Engineer: Which surface of the target does the binder cover?

Analyst: The target is an ArsR family transcriptional regulator from Eubacteriales. The binder, a 68-residue helical minibinder, covers a mostly helical patch and an adjoining loop and strand rich in positive charge. All structures and binding outcomes here are computed rather than measured.

Engineer: The target sequence is: MYEEVFKALGEPTRLKIIRLLAEKELCVCDLEEIMDISQPRVSQHLKILKQAGLVKERKEGKKRICSFNREFFDWFMEEFSFFMHRPLHEVEEFAEEVKRMQNLDYDTCAIRRKSLSKKSRINGQEEK

The binder, which receives every mutation, starts as: GFLEEARNSPEFFDYLDRDADRIKRDARREYRRRFGYLPDSDDSEDFYYFYIAFFEDNVDRYALDFLA

What is the verdict on Phe13→Ser + Glu56→Asp?

Analyst: Unfavourable; predicted binding goes down. Phe13, in helix 2, lies against the target's Arg41, Gln44, His45 and Ile48, while Glu56, in helix 3, forms a salt bridge with its Arg64. The variant has no reliable placement. Both shorter side chains may fall short of their partners, but their effects cannot be separated.

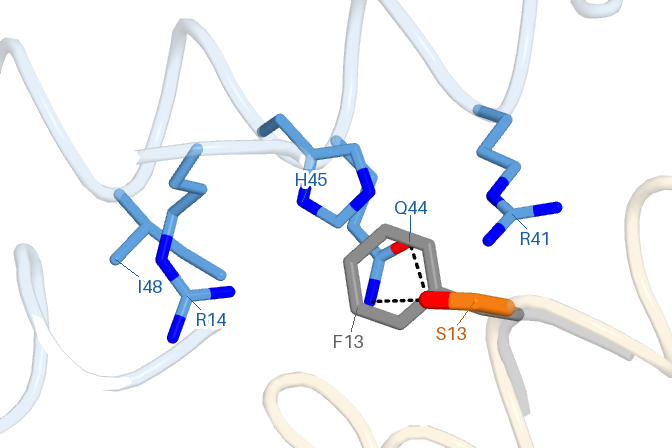
Phe13→Ser near target Arg41, Gln44, His45 and Ile48, with the old side chain gray, the new one orange and target residues blue. Dashes in these pictures mark polar contacts in a single prediction; the text goes by what most predictions agree on, which may be fewer bonds.

Engineer: Is binding lower or higher after Glu56→Ile?

Analyst: Lower, as predicted by computation. Isoleucine has no charge to pair with target Arg64, which may explain the loss, though the bound arrangement is uncertain.

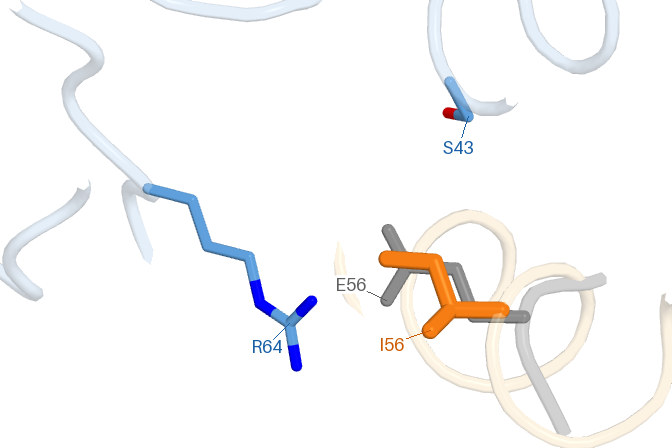
Glu56→Ile beside target Ser43 and Arg64.

Engineer: Is Ile52→Asp better, worse or the same as the best design so far?

Analyst: About the same in predicted binding, so it is not kept. Ile52, in helix 3, touches target Val28 and Gln39; aspartate instead hydrogen-bonds to target Ser43. Binder Tyr48 gains a backbone hydrogen bond to target Gln39, and binder Glu56 a salt bridge to target Lys50. These polar links may offset the lost packing.

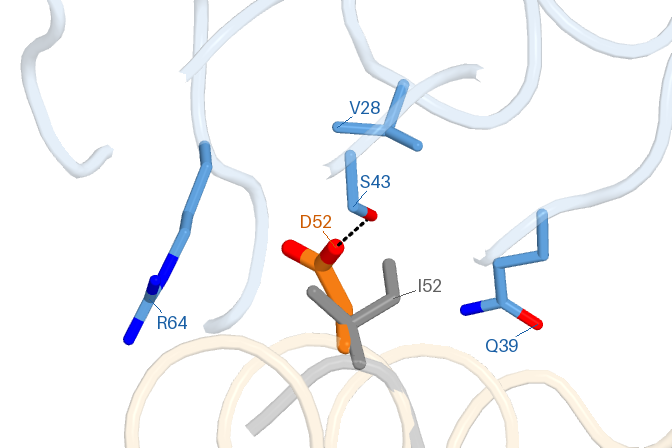
Ile52→Asp among target Val28, Gln39, Ser43 and Arg64.

Engineer: Could Leu16→Phe give a tighter hold?

Analyst: No, a looser hold is expected. Leu16, in helix 2, rests on target Pro40. A rigid ring may be too bulky there, but no dependable structure confirms that.

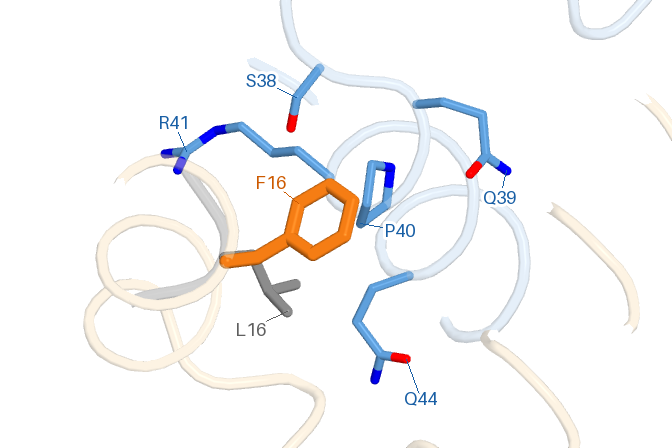
Leu16→Phe laid onto the earlier design's pose, near target Pro40, Arg41 and Gln44.

Engineer: Up, down or flat: binding after Asp14→Glu + Asp17→Leu?

Analyst: Down, in the prediction. In helix 2, Asp14 only grazes target Arg41, whereas Asp17 salt-bridges it and hydrogen-bonds to target Ser38. Leucine can do neither, making it the likelier cause, although the mutations come together and their contacts are unresolved.

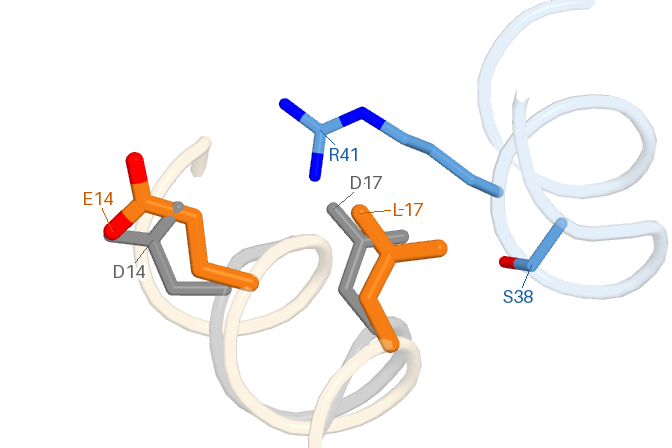
Asp14→Glu + Asp17→Leu laid onto the earlier pose, beside target Ser38 and Arg41.

Engineer: How would you judge Glu56→Gln?

Analyst: Unfavourable; computed binding falls, and the binder's placement is unclear. Glutamine keeps glutamate's length but cannot form the salt bridge to target Arg64. Together with the isoleucine result, this suggests the charge matters.

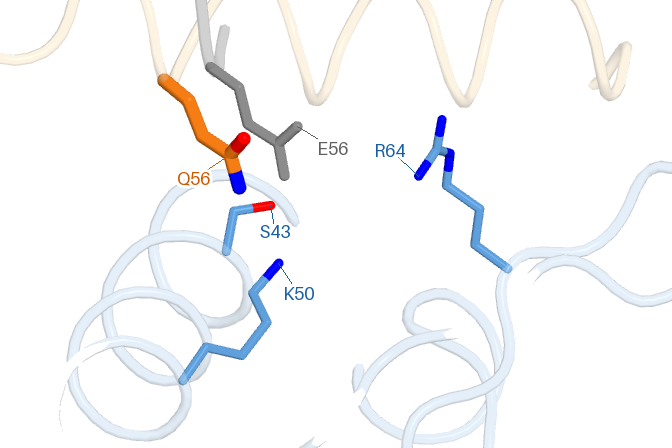
Glu56→Gln with target Ser43, Lys50 and Arg64.

Engineer: Does Phe13→Met leave binding lower or higher?

Analyst: Higher in the prediction, making this the best design so far. Methionine keeps the packing against target Arg41, Gln44 and His45, but loses the Ile48 contact and a backbone hydrogen bond to Arg41. Binder Leu16 now also touches target Arg41 and Gln44 and makes a backbone hydrogen bond to target Ser38. A flexible side chain may let helix 2 settle better.

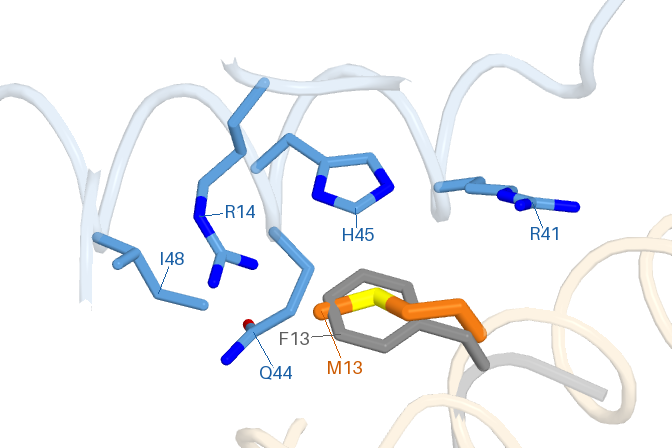
Phe13→Met against target Arg41, Gln44, His45 and Ile48.

Engineer: How does Met13→Thr compare with that design?

Analyst: Far worse for predicted binding, with no trustworthy pose. Short, branched threonine probably cannot span target Arg41, Gln44 and His45 as methionine does, and it suits a helix less well.

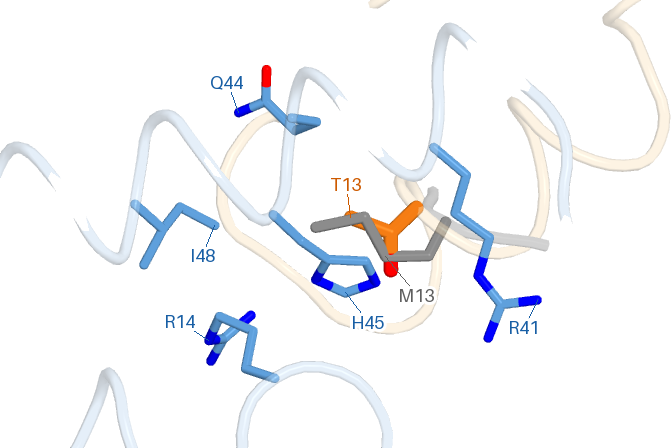
Met13→Thr near target Arg41, Gln44 and His45.

Engineer: Could Ala20→Glu + Ile52→Asp tighten the hold?

Analyst: No, the modelled hold is far looser, and the new contacts are unknown. Ala20, in helix 2, just brushes target Ser38 and Pro40, perhaps leaving little room for glutamate. Ile52→Asp alone is neutral, which points toward Glu20, though that comparison predates Met13.

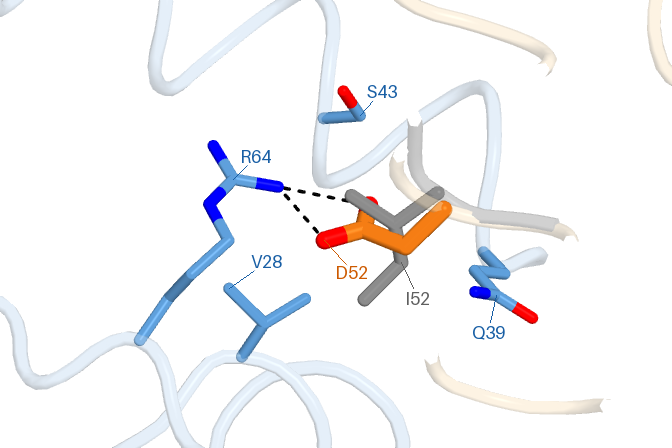
The pair's Ile52→Asp mutation, with target Val28, Gln39, Ser43 and Arg64.

Engineer: Up, down or flat after Tyr48→Lys?

Analyst: Predicted binding is down. Tyr48, in helix 3, sits against target Cys29 and Gln39 and hydrogen-bonds to target Glu32. Lysine retains only the Cys29 contact, and binder Leu16 loses its backbone bond to target Ser38. A positive charge seems no substitute for the ring and hydroxyl, even near a glutamate.

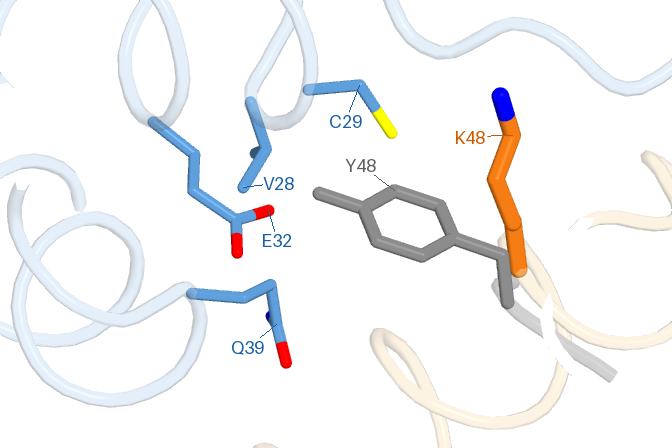
Tyr48→Lys beside target Cys29, Glu32 and Gln39.

Engineer: What is your verdict on Ile52→Leu + Phe55→His?

Analyst: Strongly unfavourable; computed binding drops steeply. In helix 3, Ile52 covers target Val28 and Gln39, and Phe55 covers target Pro40 and Ser43. Altered branching or a more polar ring could spoil that fit, but the variant cannot be placed reliably and neither mutation is isolated.

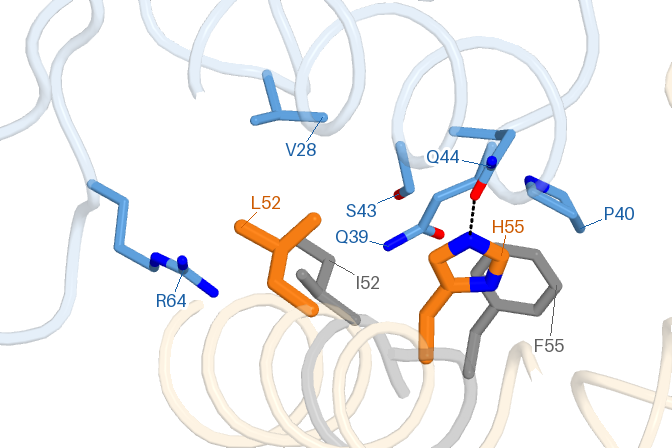
Ile52→Leu + Phe55→His facing target Val28, Gln39, Pro40 and Ser43.

Engineer: Is binding lower or higher with Asp17→Pro + Tyr48→Ser?

Analyst: Much lower in the prediction, without a settled pose. The variant removes the carboxylate that engages target Ser38 and Arg41, and the ring lying on target Cys29 and Gln39. Proline may also distort helix 2. Any of these could contribute.

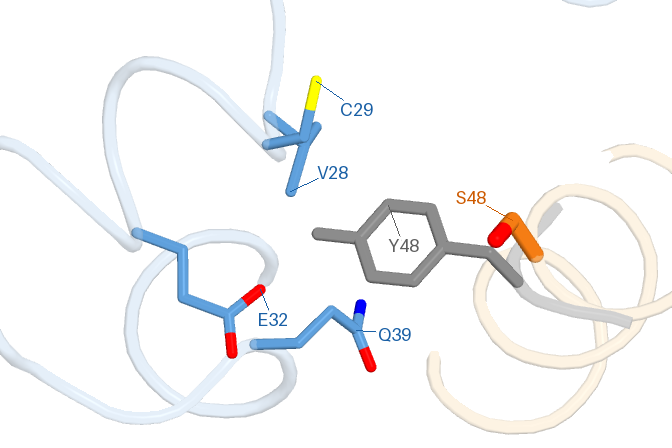
Tyr48→Ser laid onto the earlier pose, near target Cys29, Glu32 and Gln39.

Engineer: Is Ile52→Val better, worse or the same?

Analyst: Better for predicted binding, so it joins Met13. Valine still touches target Gln39 but leaves target Val28, while binder Glu45 gains contact with target Lys63. Trimming one carbon may let helix 3 seat more comfortably.

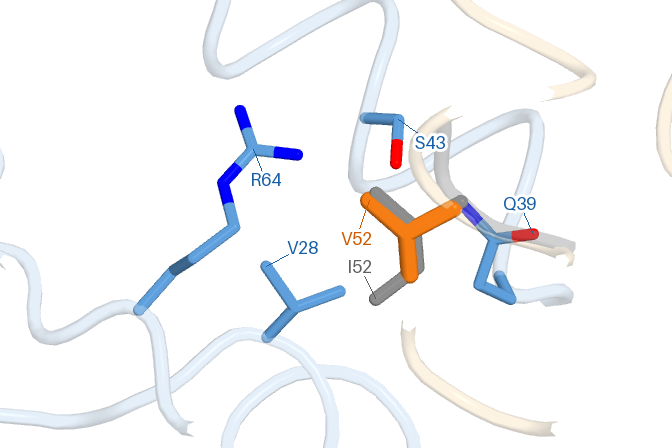
Ile52→Val among target Val28, Gln39, Ser43 and Arg64.

Engineer: Might Ala20→Tyr give a tighter hold?

Analyst: No, a far looser one is predicted. Ala20 now rests directly on target Pro40. No clear structure emerges for tyrosine, but crowding would fit both this result and the variant containing Glu20.

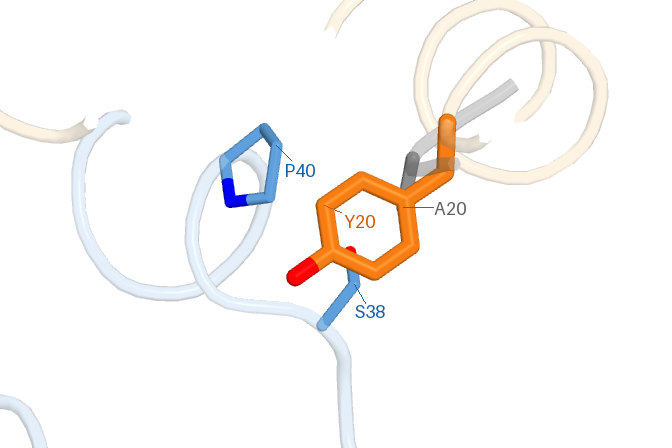
Ala20→Tyr beside target Ser38 and Pro40.

Engineer: Does binding go up, go down or stay flat after Leu16→Lys + Asp46→Glu?

Analyst: Sharply down, as modelled. Leu16 nestles against target Pro40, Arg41 and Gln44, and Asp46, in helix 3, pairs with target Lys62. The new lysine might repel Arg41, and the longer glutamate might misalign the salt bridge. With two mutations and an uncertain pose, the cause stays open.

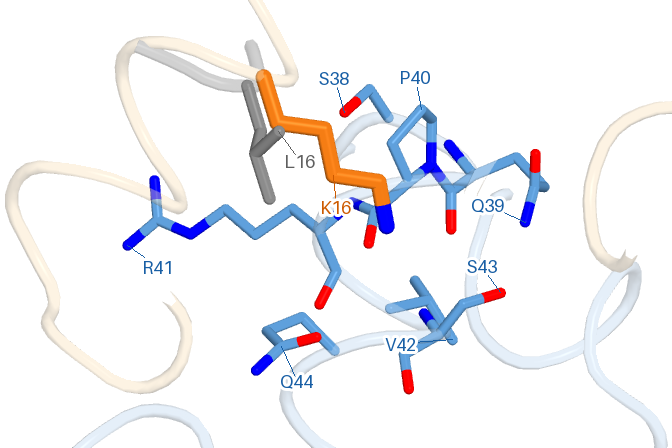
Leu16→Lys laid onto the earlier pose, near target Pro40, Arg41 and Gln44.

Engineer: What verdict does Tyr51→Arg + Ala53→Asp get?

Analyst: Favourable; predicted binding rises, and both helix 3 mutations are kept. Tyr51 lies on target Gln39 and Pro40, whereas arginine only skims Gln39. Ala53 hardly reaches target Arg64, but aspartate forms a salt bridge with it, and binder Val52 now touches it too. That may outweigh the lost packing and binder Glu56's new proximity to the like-charged target Glu57, though neither mutation can be credited alone.

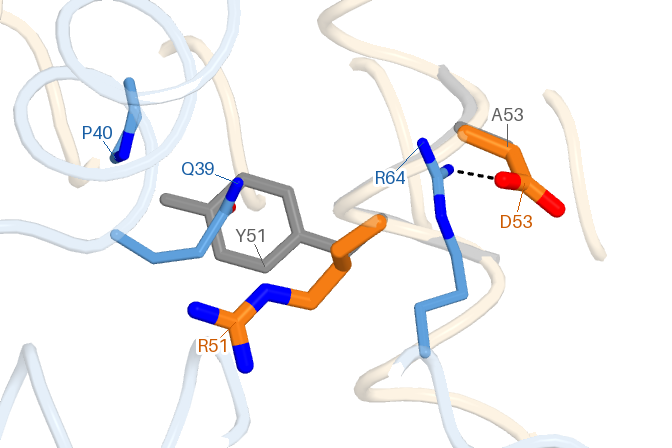
Tyr51→Arg + Ala53→Asp with target Gln39, Pro40 and Arg64.

Engineer: Is binding lower or higher after Arg7→Lys + Asp19→Glu?

Analyst: Higher in the prediction, and both carry forward. Lys7, in helix 1, keeps arginine's backbone hydrogen bond to target Gln44 and remains near the like-charged target Lys47. Position 19, in helix 2, has no consistent target contact either way. Binder Phe12 gains contact with target Gln44, but the mutated residues' own contacts do not explain the improvement.

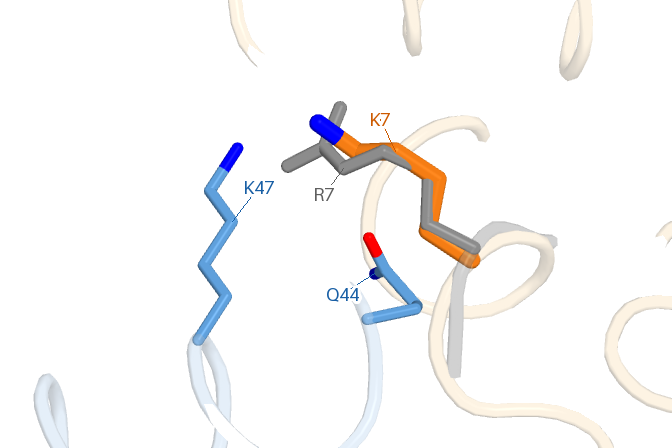
Arg7→Lys beside target Gln44 and Lys47.

Engineer: Which design is best overall?

Analyst: The one carrying Arg7→Lys + Phe13→Met + Asp19→Glu + Tyr51→Arg + Ile52→Val + Ala53→Asp. It is predicted to bind far better than the start, with a confidently modelled interface.

Its sequence is: GFLEEAKNSPEFMDYLDREADRIKRDARREYRRRFGYLPDSDDSEDFYYFRVDFFEDNVDRYALDFLA

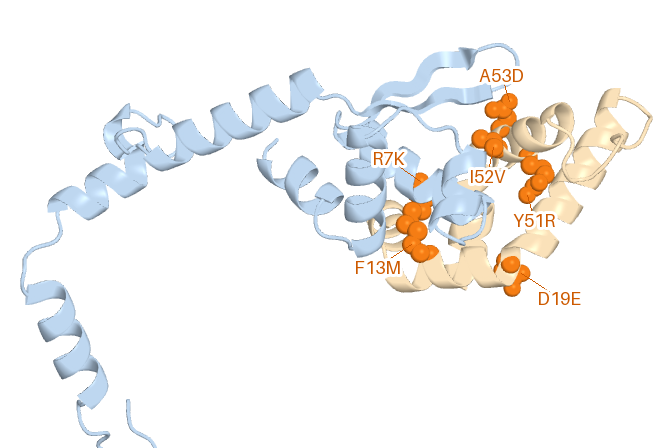
The whole final complex, with the target pale blue, the binder pale orange and side chains that differ from the start as orange spheres.

Engineer: What does this target want from a binder?

Analyst: The predictions favour closely fitted packing flanked by acidic side chains. Along the target helix bearing Pro40, Arg41 and Gln44, that means a long, flexible methionine at binder position 13, leucine at 16, a small alanine at 20 and phenylalanine at 55. Around target Gln39, they favour compact valine at 52 and tyrosine at 48, which also reaches target Glu32.

The binder's acids meet the target's positive charges: Asp14 and Asp17 pair with Arg41, Asp46 with Lys62, and Asp53 and Glu56 with Arg64. Of these, only Glu56 is tested alone, and the case for Phe55 also rests on paired mutations.

In the binder, the predictions argue against short polar residues at 13, aromatic bulk at 16 or 20, lysine at 48 and losing the charge at 56. Less directly, they also argue against giving up Asp17.